# Mutating a nanobody against a glutaredoxin-like protein

The target was a glutaredoxin-like protein, or possibly one domain of it, and the binder was a nanobody (VHH).

Target sequence: MRQPNVTVYGSAACPDTQRARDFLDAQSVAYEYKDVDESPELNPYLADLNHGTRVIPTIRLNNMILINPSEQELSRELKSVTSLIDNQGGS

Starting nanobody: QVKLQESGGGLVQPGESLTLSCAVSVRSFSLYSLGWYRQAPGKQREMVASISSRGYTYYLDSVKGRFTVSRDNTKNTVKLQMNSLKPEDTAIYYCNAERWRGNLVDEYWGQGTQVTVSS

Backbone model:
């Protein structure tokens, strides 16, 4: 089974970050977690990803950037990426 | 109400050193991430160095080994030691303090201090 490349940028003090992580854990999706309180250089990077506005959680799903996605949005995009990966071999 | 005040800028020759200092008037200073940014005329502001609330540091590649950031949680100050200064280091240097609250960041900026390295 192929896994998408997932990175979660967030903070332990952010409830929406925890909700996103809990959802990914419940879906058995592996991800890297990058804590913005430990890595201040990420803050300019996060602004670049969202037109100057810094928001967490921000989730990179392969090459796609999701800004504080709902669980429904995250579920939809995970299914889309998994389906795309499964179809690369010739449909 | 929150004030960040930089000091220590000036005009120097290439190869000389400067120490920038920033006094930060906030409650719970130890919870903030602190940084130094710079902006040269016509350029975007860039992070030069930062130190997180847990003491982790970051440096822009072009200043690594020459600049050192430090914080003093008892005096509520952040400092930038700048050694081996070069003309390309000429900029206004800004002190910054940041803290994530929920989904968004609270950020505060100083007014800036000019550093000029003659060419």
């Amino acid at each position: 089974m192929r896994q998408p490349n997932v990175t979660v940028y967030g903070s332990a003090a952010c409830p929406d970050t925890q909700r996103a992580r809990d959802f990914l854990d419940a879906q058995s999706v592996a991800y890297e977690y990058k804590d913005v309180d430990e890595s201040p250089e990420l803050n300019p990077y996060l602004a670049d990803l969202n037109h100057g506005t810094r928001v967490i959680p921000t989730i990179r799903l392969n090459n796609m950037i999701l800004i504080n996605p709902s669980e429904q949005e995250l579920s939809r995009e995970l299914k889309s990426v998994t389906s795309l990966i499964d179809n690369q071999g010739g449909s | 109400q929150v004030k960040l005040q930089e000091s220590g800028g000036g005009l120097v020759q290439p190869g000389e050193s400067l120490t920038l200092s920033c006094a930060v008037s906030v409650r719970s200073f130890s919870l903030y991430s602190l940084g130094w940014y710079r902006q040269a005329p016509g350029k975007q502001r860039e992070m030069v160095a930062s130190i997180s609330s847990r003491g982790y540091t970051y440096y822009l590649d072009s200043v690594k080994g020459r600049f050192t950031v430090s914080r003093d949680n008892t005096k509520n100050t952040v400092k930038l030691q700048m050694n081996s200064l070069k003309p390309e280091d000429t900029a206004i240097y800004y002190c910054n303090a940041e803290r994530w609250r929920g989904n968004l960041v609270d950020e505060y900026w100083g007014q800036g201090t000019q550093v000029t390295v003659s060419s």

The site on the target combined the helical residues D16, P40, E41, N43, P44 and L46 with the loop residues C14, V36 to S39, T53 to P57 and N68. Numbering runs sequentially along each chain and follows no antibody scheme. All structures and binding effects described here were computed, not measured.

In the starting model, the nanobody's framework residue M47 rested against target P40, E41 and P44. In CDR2, its R54 and Y56 met target E38, and Y58 met target E41. In CDR3, W100 lay among target V36, L46, R54, V55 and I56, while N103 bonded to target D16 and I56. Binder E98 and E107 formed salt bridges with the target's own R54.

## Round 1: S33K/Y58F

The double mutation S33K/Y58F ranked far lower than the starting design. Binder S33, in CDR1, had made no steady contact, while Y58 had leaned against target E41. The variant could not be placed reliably on the target, so its contacts are unknown. A long lysine may have been hard to accommodate, or the tyrosine hydroxyl may have mattered, but the two effects could not be separated.

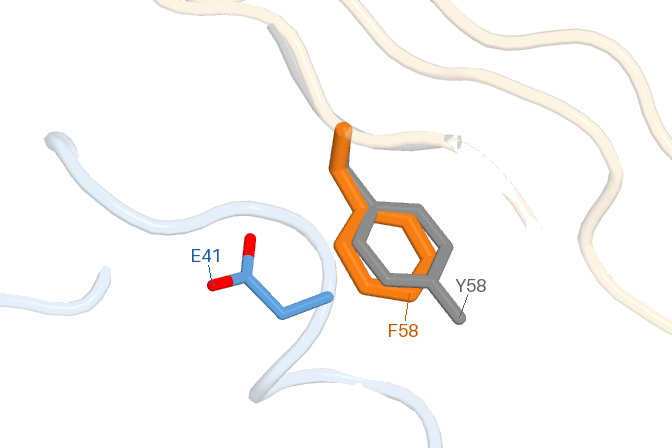
Y58F near target E41, with the variant laid onto the earlier pose, the old side chain in gray, the new one in orange and target residues in blue. Here and below, any dashes link polar atoms that lie close in one sampled model; only those that persist from model to model count as bonds in the text.

## Round 2: S50D/Y58S

The calculation strongly disfavored S50D/Y58S. In CDR2, S50 had grazed target P40 and Y58 had contacted E41, but the variant yielded no dependable binding geometry. Aspartate brought negative charge toward an acidic stretch of the target, and serine removed an aromatic surface. Either could have been responsible.

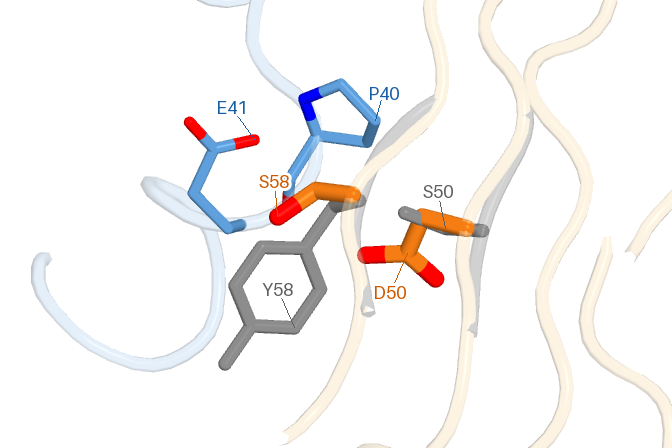
S50D/Y58S laid onto the earlier pose, with target P40 and E41.

## Round 3: V105A

With V105A, predicted affinity increased. Valine at this CDR3 position had pressed against target R54, whereas alanine hardly reached it. Losing a contact does not itself explain a gain, but the smaller side chain may have left the arginine more room to pair with binder E98 and E107. V105A was carried forward.

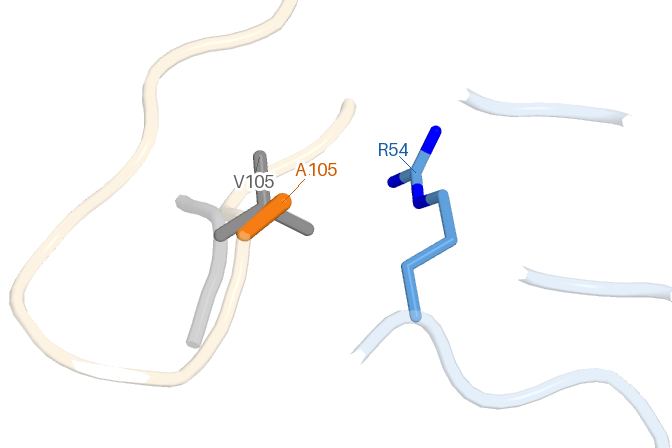
V105A beside target R54.

## Round 4: Y56R

Y56R ranked higher than the running best and was kept. The CDR2 tyrosine had lain against target E38, and the arginine made only slight contact with that residue. No new bond accounted for the gain in this model, although a positive charge plausibly suited the neighborhood of target D37, E38 and E41.

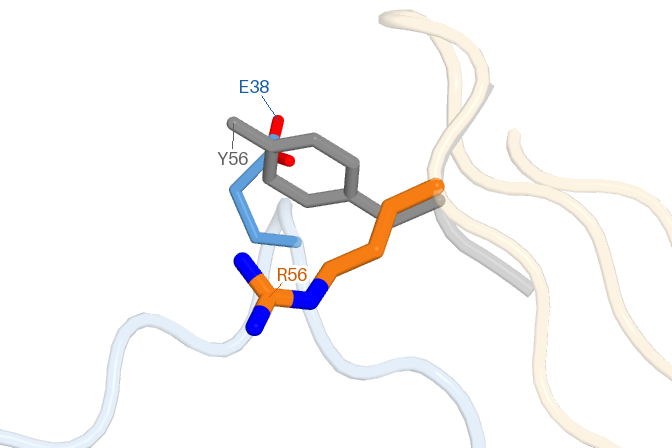
Y56R beside target E38.

## Round 5: L104Y

The modelled interface improved with L104Y. Leucine in CDR3 had only brushed target T53, R54 and V55, while tyrosine settled against T53 and V55. Its broad ring probably covered this loop more effectively. Elsewhere, binder S52 gained a hydrogen bond to target E38. The variant became the running best.

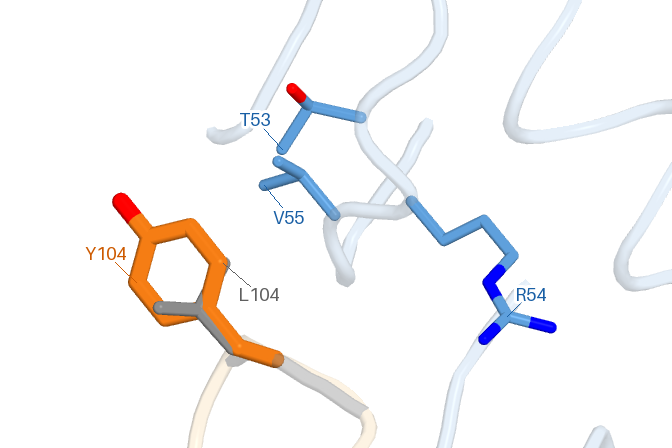
L104Y with target T53, R54 and V55.

## Round 6: R56Y

The reversion R56Y ranked lower. In the model of the running best, binder R56 was now well engaged: it lay along target E38, hydrogen-bonded to its backbone and formed a salt bridge with E41. Tyrosine retained only the packing against E38, and the bond from binder S52 to E38 also disappeared. This supported the inference that arginine's charge and hydrogen-bond donors suited the acidic patch.

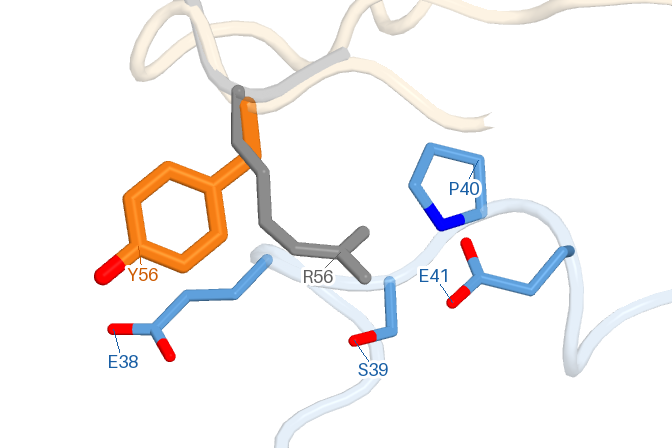
R56Y with target E38, S39, P40 and E41.

## Round 7: N103R

Predicted affinity decreased with N103R. The CDR3 asparagine had hydrogen-bonded to target D16 and to the backbone of I56, in addition to a bond between the two main chains at I56. Arginine kept the main-chain bond and made a salt bridge with D16, but lost the other link to I56. Binder S52 also lost its bond to target E38. The new charge pair apparently did not make up for the short amide's fit.

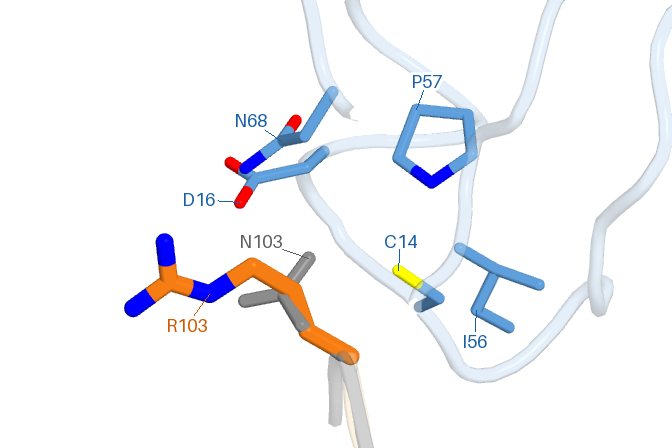
N103R with target C14, D16, I56, P57 and N68.

## Round 8: R56T

R56T was disfavored relative to the running best. Threonine made a hydrogen bond to target E38, but gave up arginine's packing and backbone bond there, along with the salt bridge to E41. Binder S52 also lost contact with target P40. A short, neutral side chain seemed unable to serve both glutamates.

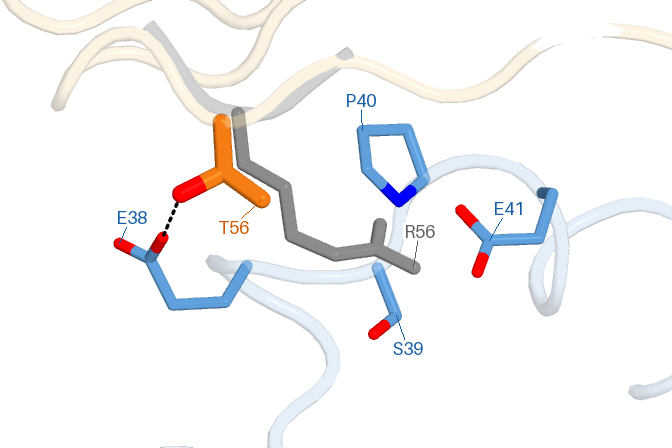
R56T with target E38, S39, P40 and E41.

## Round 9: N103K

The modelled interface deteriorated with N103K. Lysine preserved the main-chain bond with target I56, but neither asparagine's bond to D16 nor its additional bond to the I56 backbone. Although positively charged, it formed no salt bridge with D16, suggesting that geometry mattered more than charge here.

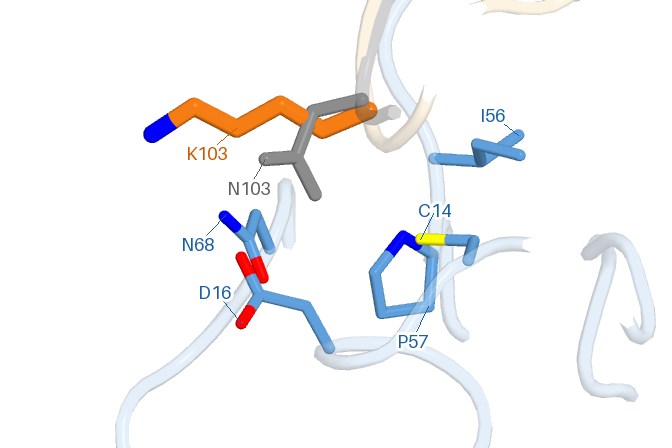
N103K with target C14, D16, I56, P57 and N68.

## Round 10: N103Y

N103Y ranked far below the running best. Asparagine's hydrogen bonds all vanished, including the main-chain bond, and tyrosine merely skimmed target C14, D16, R54, V55 and I56. The neighboring binder residue Y104 also came away from target T53 and V55. The bulky ring may have displaced this part of CDR3.

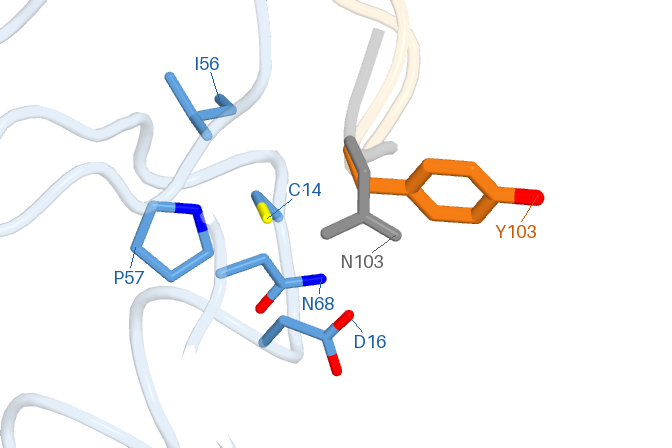
N103Y with target C14, D16, I56, P57 and N68.

## Round 11: S33F/Y58N

Predicted affinity fell sharply with S33F/Y58N. In the running best, binder S33 sat against target P40 and Y58 against E41, whereas the variant's placement was too uncertain to assign contacts. Crowding by phenylalanine and loss of the tyrosine ring were both plausible causes, and neither was isolated.

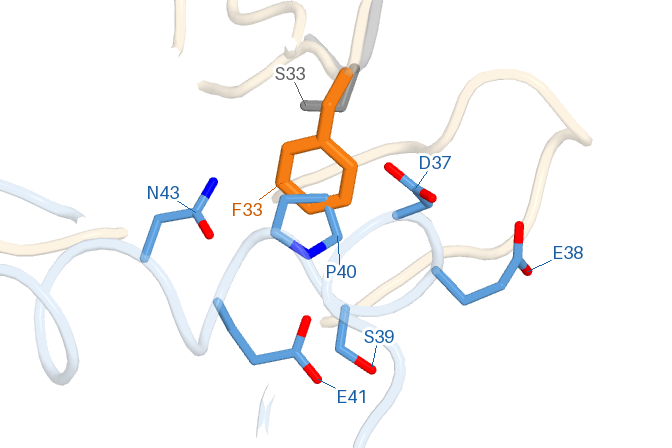
S33F, from the double mutant laid onto the earlier pose, with target D37, E38, S39, P40, E41 and N43.

## Round 12: L34M/E98D

The calculation favored L34M/E98D, and both mutations were carried forward. Position 34, in CDR1, had no steady target contact as either leucine or methionine. In CDR3, D98 kept the hydrogen bond to target N43 and the salt bridge with target R54 that E98 had made. Meanwhile, binder S52 lost contact with target P40, and W100 lost its packing and hydrogen bond with target N43. These contacts did not explain the gain, which could not be credited to either mutation alone.

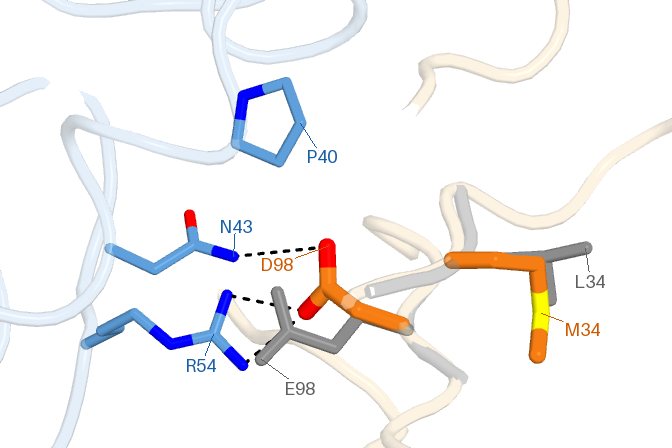
E98D and L34M, with target P40, N43 and R54.

## Round 13: A105R

A105R ranked much lower than the running best. Alanine had sat at the fringe of target R54, and with arginine no reliable complex emerged. A large, positive side chain beside the target's arginine could have caused both crowding and repulsion.

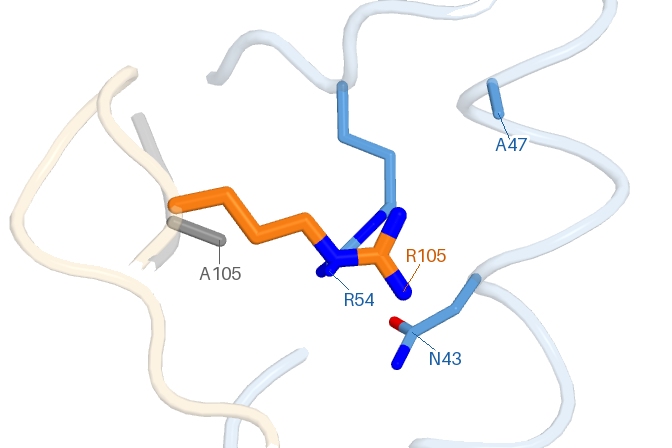
A105R laid onto the earlier pose, with target N43, A47 and R54.

## Round 14: A105Q

With A105Q, the modelled interface deteriorated markedly. Glutamine formed a hydrogen bond to target R54, which alanine had scarcely touched, and binder W100 regained its bond to target N43. However, binder D98 lost its salt bridge with target R54, and Y104 lost its hold on target T53 and V55. Together with the valine and arginine results, this suggested that extra bulk at position 105 disturbed more valuable interactions nearby.

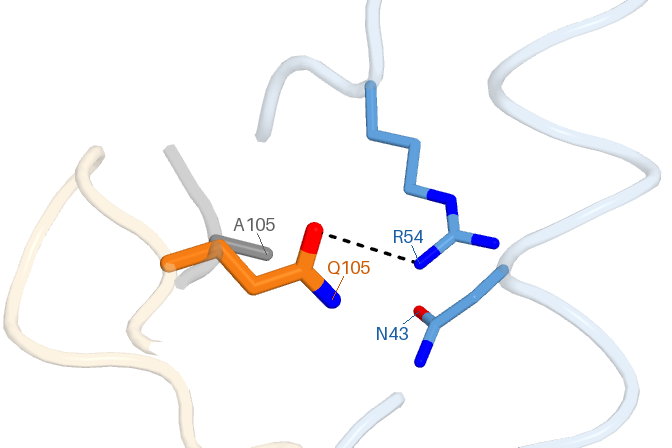
A105Q with target N43 and R54.

## Round 15: S33L

S33L brought a large decrease in predicted affinity. By this stage, the serine both touched target P40 and hydrogen-bonded to the backbone of D37. Leucine kept the P40 contact but had no hydroxyl for the bond. Binder M47 also lost contact with target E41, and S52 its packing against E38. This single mutation pointed to a need for a small, polar residue, consistent with the earlier pairs containing lysine or phenylalanine here.

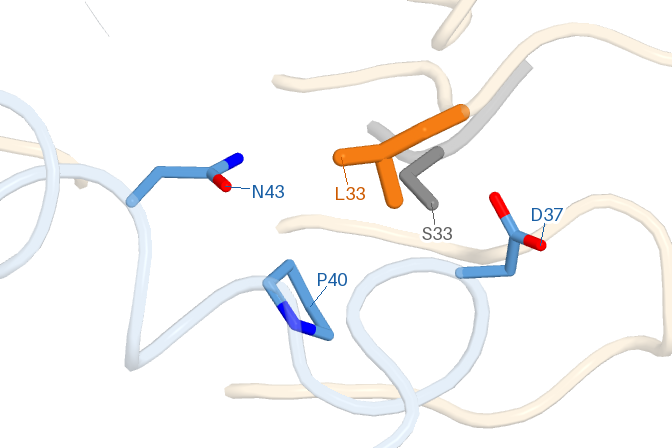
S33L with target D37, P40 and N43.

## Round 16: N103G

N103G was strongly disfavored. Glycine kept the main-chain bond with target I56, but lost asparagine's packing and hydrogen bond with D16 and its additional bond to the I56 backbone. Binder Y104 also slipped from target T53. Excess size therefore could not explain every loss at this position, and the amide itself appeared to matter.

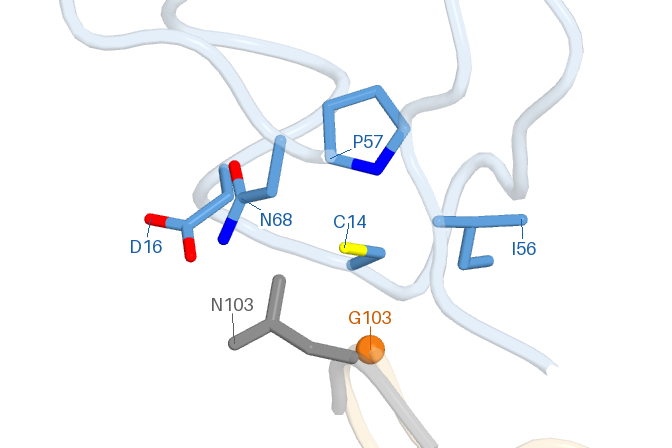
N103G with target C14, D16, I56, P57 and N68.

## Round 17: N103Y

Tried again in the background containing L34M/E98D, N103Y ranked far lower than the running best. This time the main-chain bond with target I56 survived, but the D16 contacts and the other I56 bond did not. Binder W100 gained a hydrogen bond to target N43 while D98 lost one. Loss of the amide's bonds, common to both tyrosine models, was the likeliest cause.

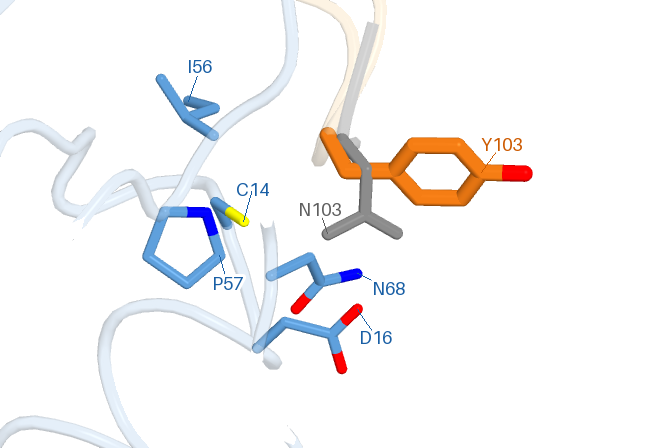
N103Y in the later background, with target C14, D16, I56, P57 and N68.

## The resulting design

The best design overall came from round 12 and carried L34M/Y56R/E98D/L104Y/V105A. It ranked far higher than the starting nanobody, and its interface was predicted with confidence.

Final nanobody: QVKLQESGGGLVQPGESLTLSCAVSVRSFSLYSMGWYRQAPGKQREMVASISSRGRTYYLDSVKGRFTVSRDNTKNTVKLQMNSLKPEDTAIYYCNADRWRGNYADEYWGQGTQVTVSS

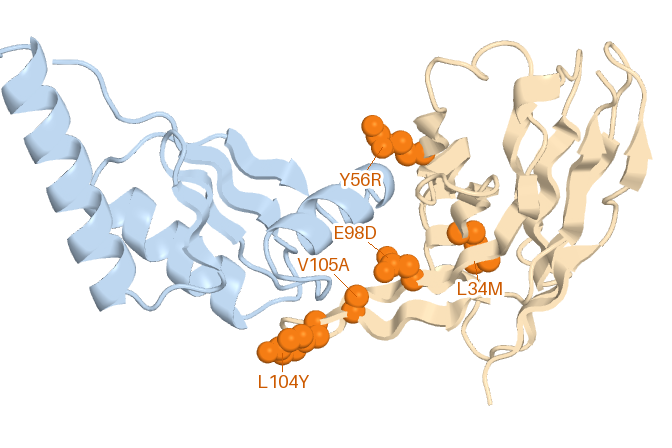
The whole final complex, with the target in pale blue, the binder in pale orange and side chains that differ from the start as orange spheres.

## What this target wants from a binder

Along the target's D37 to E41 stretch, the predictions favored arginine at binder position 56, reaching both E38 and E41, and a small hydroxyl-bearing side chain at 33, bonding to the D37 backbone. Binder M47, S50, S52, R54 and Y58 completed this face. Every variant that changed Y58 fared much worse, but each carried a second mutation, so a need for tyrosine there remained unproven.

In CDR3, the predictions favored asparagine at 103, bridging target D16 and the I56 backbone, an aromatic ring at 104 against target T53 and V55, and a small alanine at 105. Acidic residues at binder 98 and 107 paired with target R54, and W100 covered the largely hydrophobic patch of target V36, L46, V55 and I56. W100 and E107 were never varied, so their roles rest on modelled contacts alone.

The changes to avoid, by these predictions, were bulk at 33 or 105, tyrosine or threonine in place of arginine at 56, and longer, bulkier or absent side chains at 103. Even a new salt bridge or hydrogen bond was disfavored when it came at the expense of the surrounding network.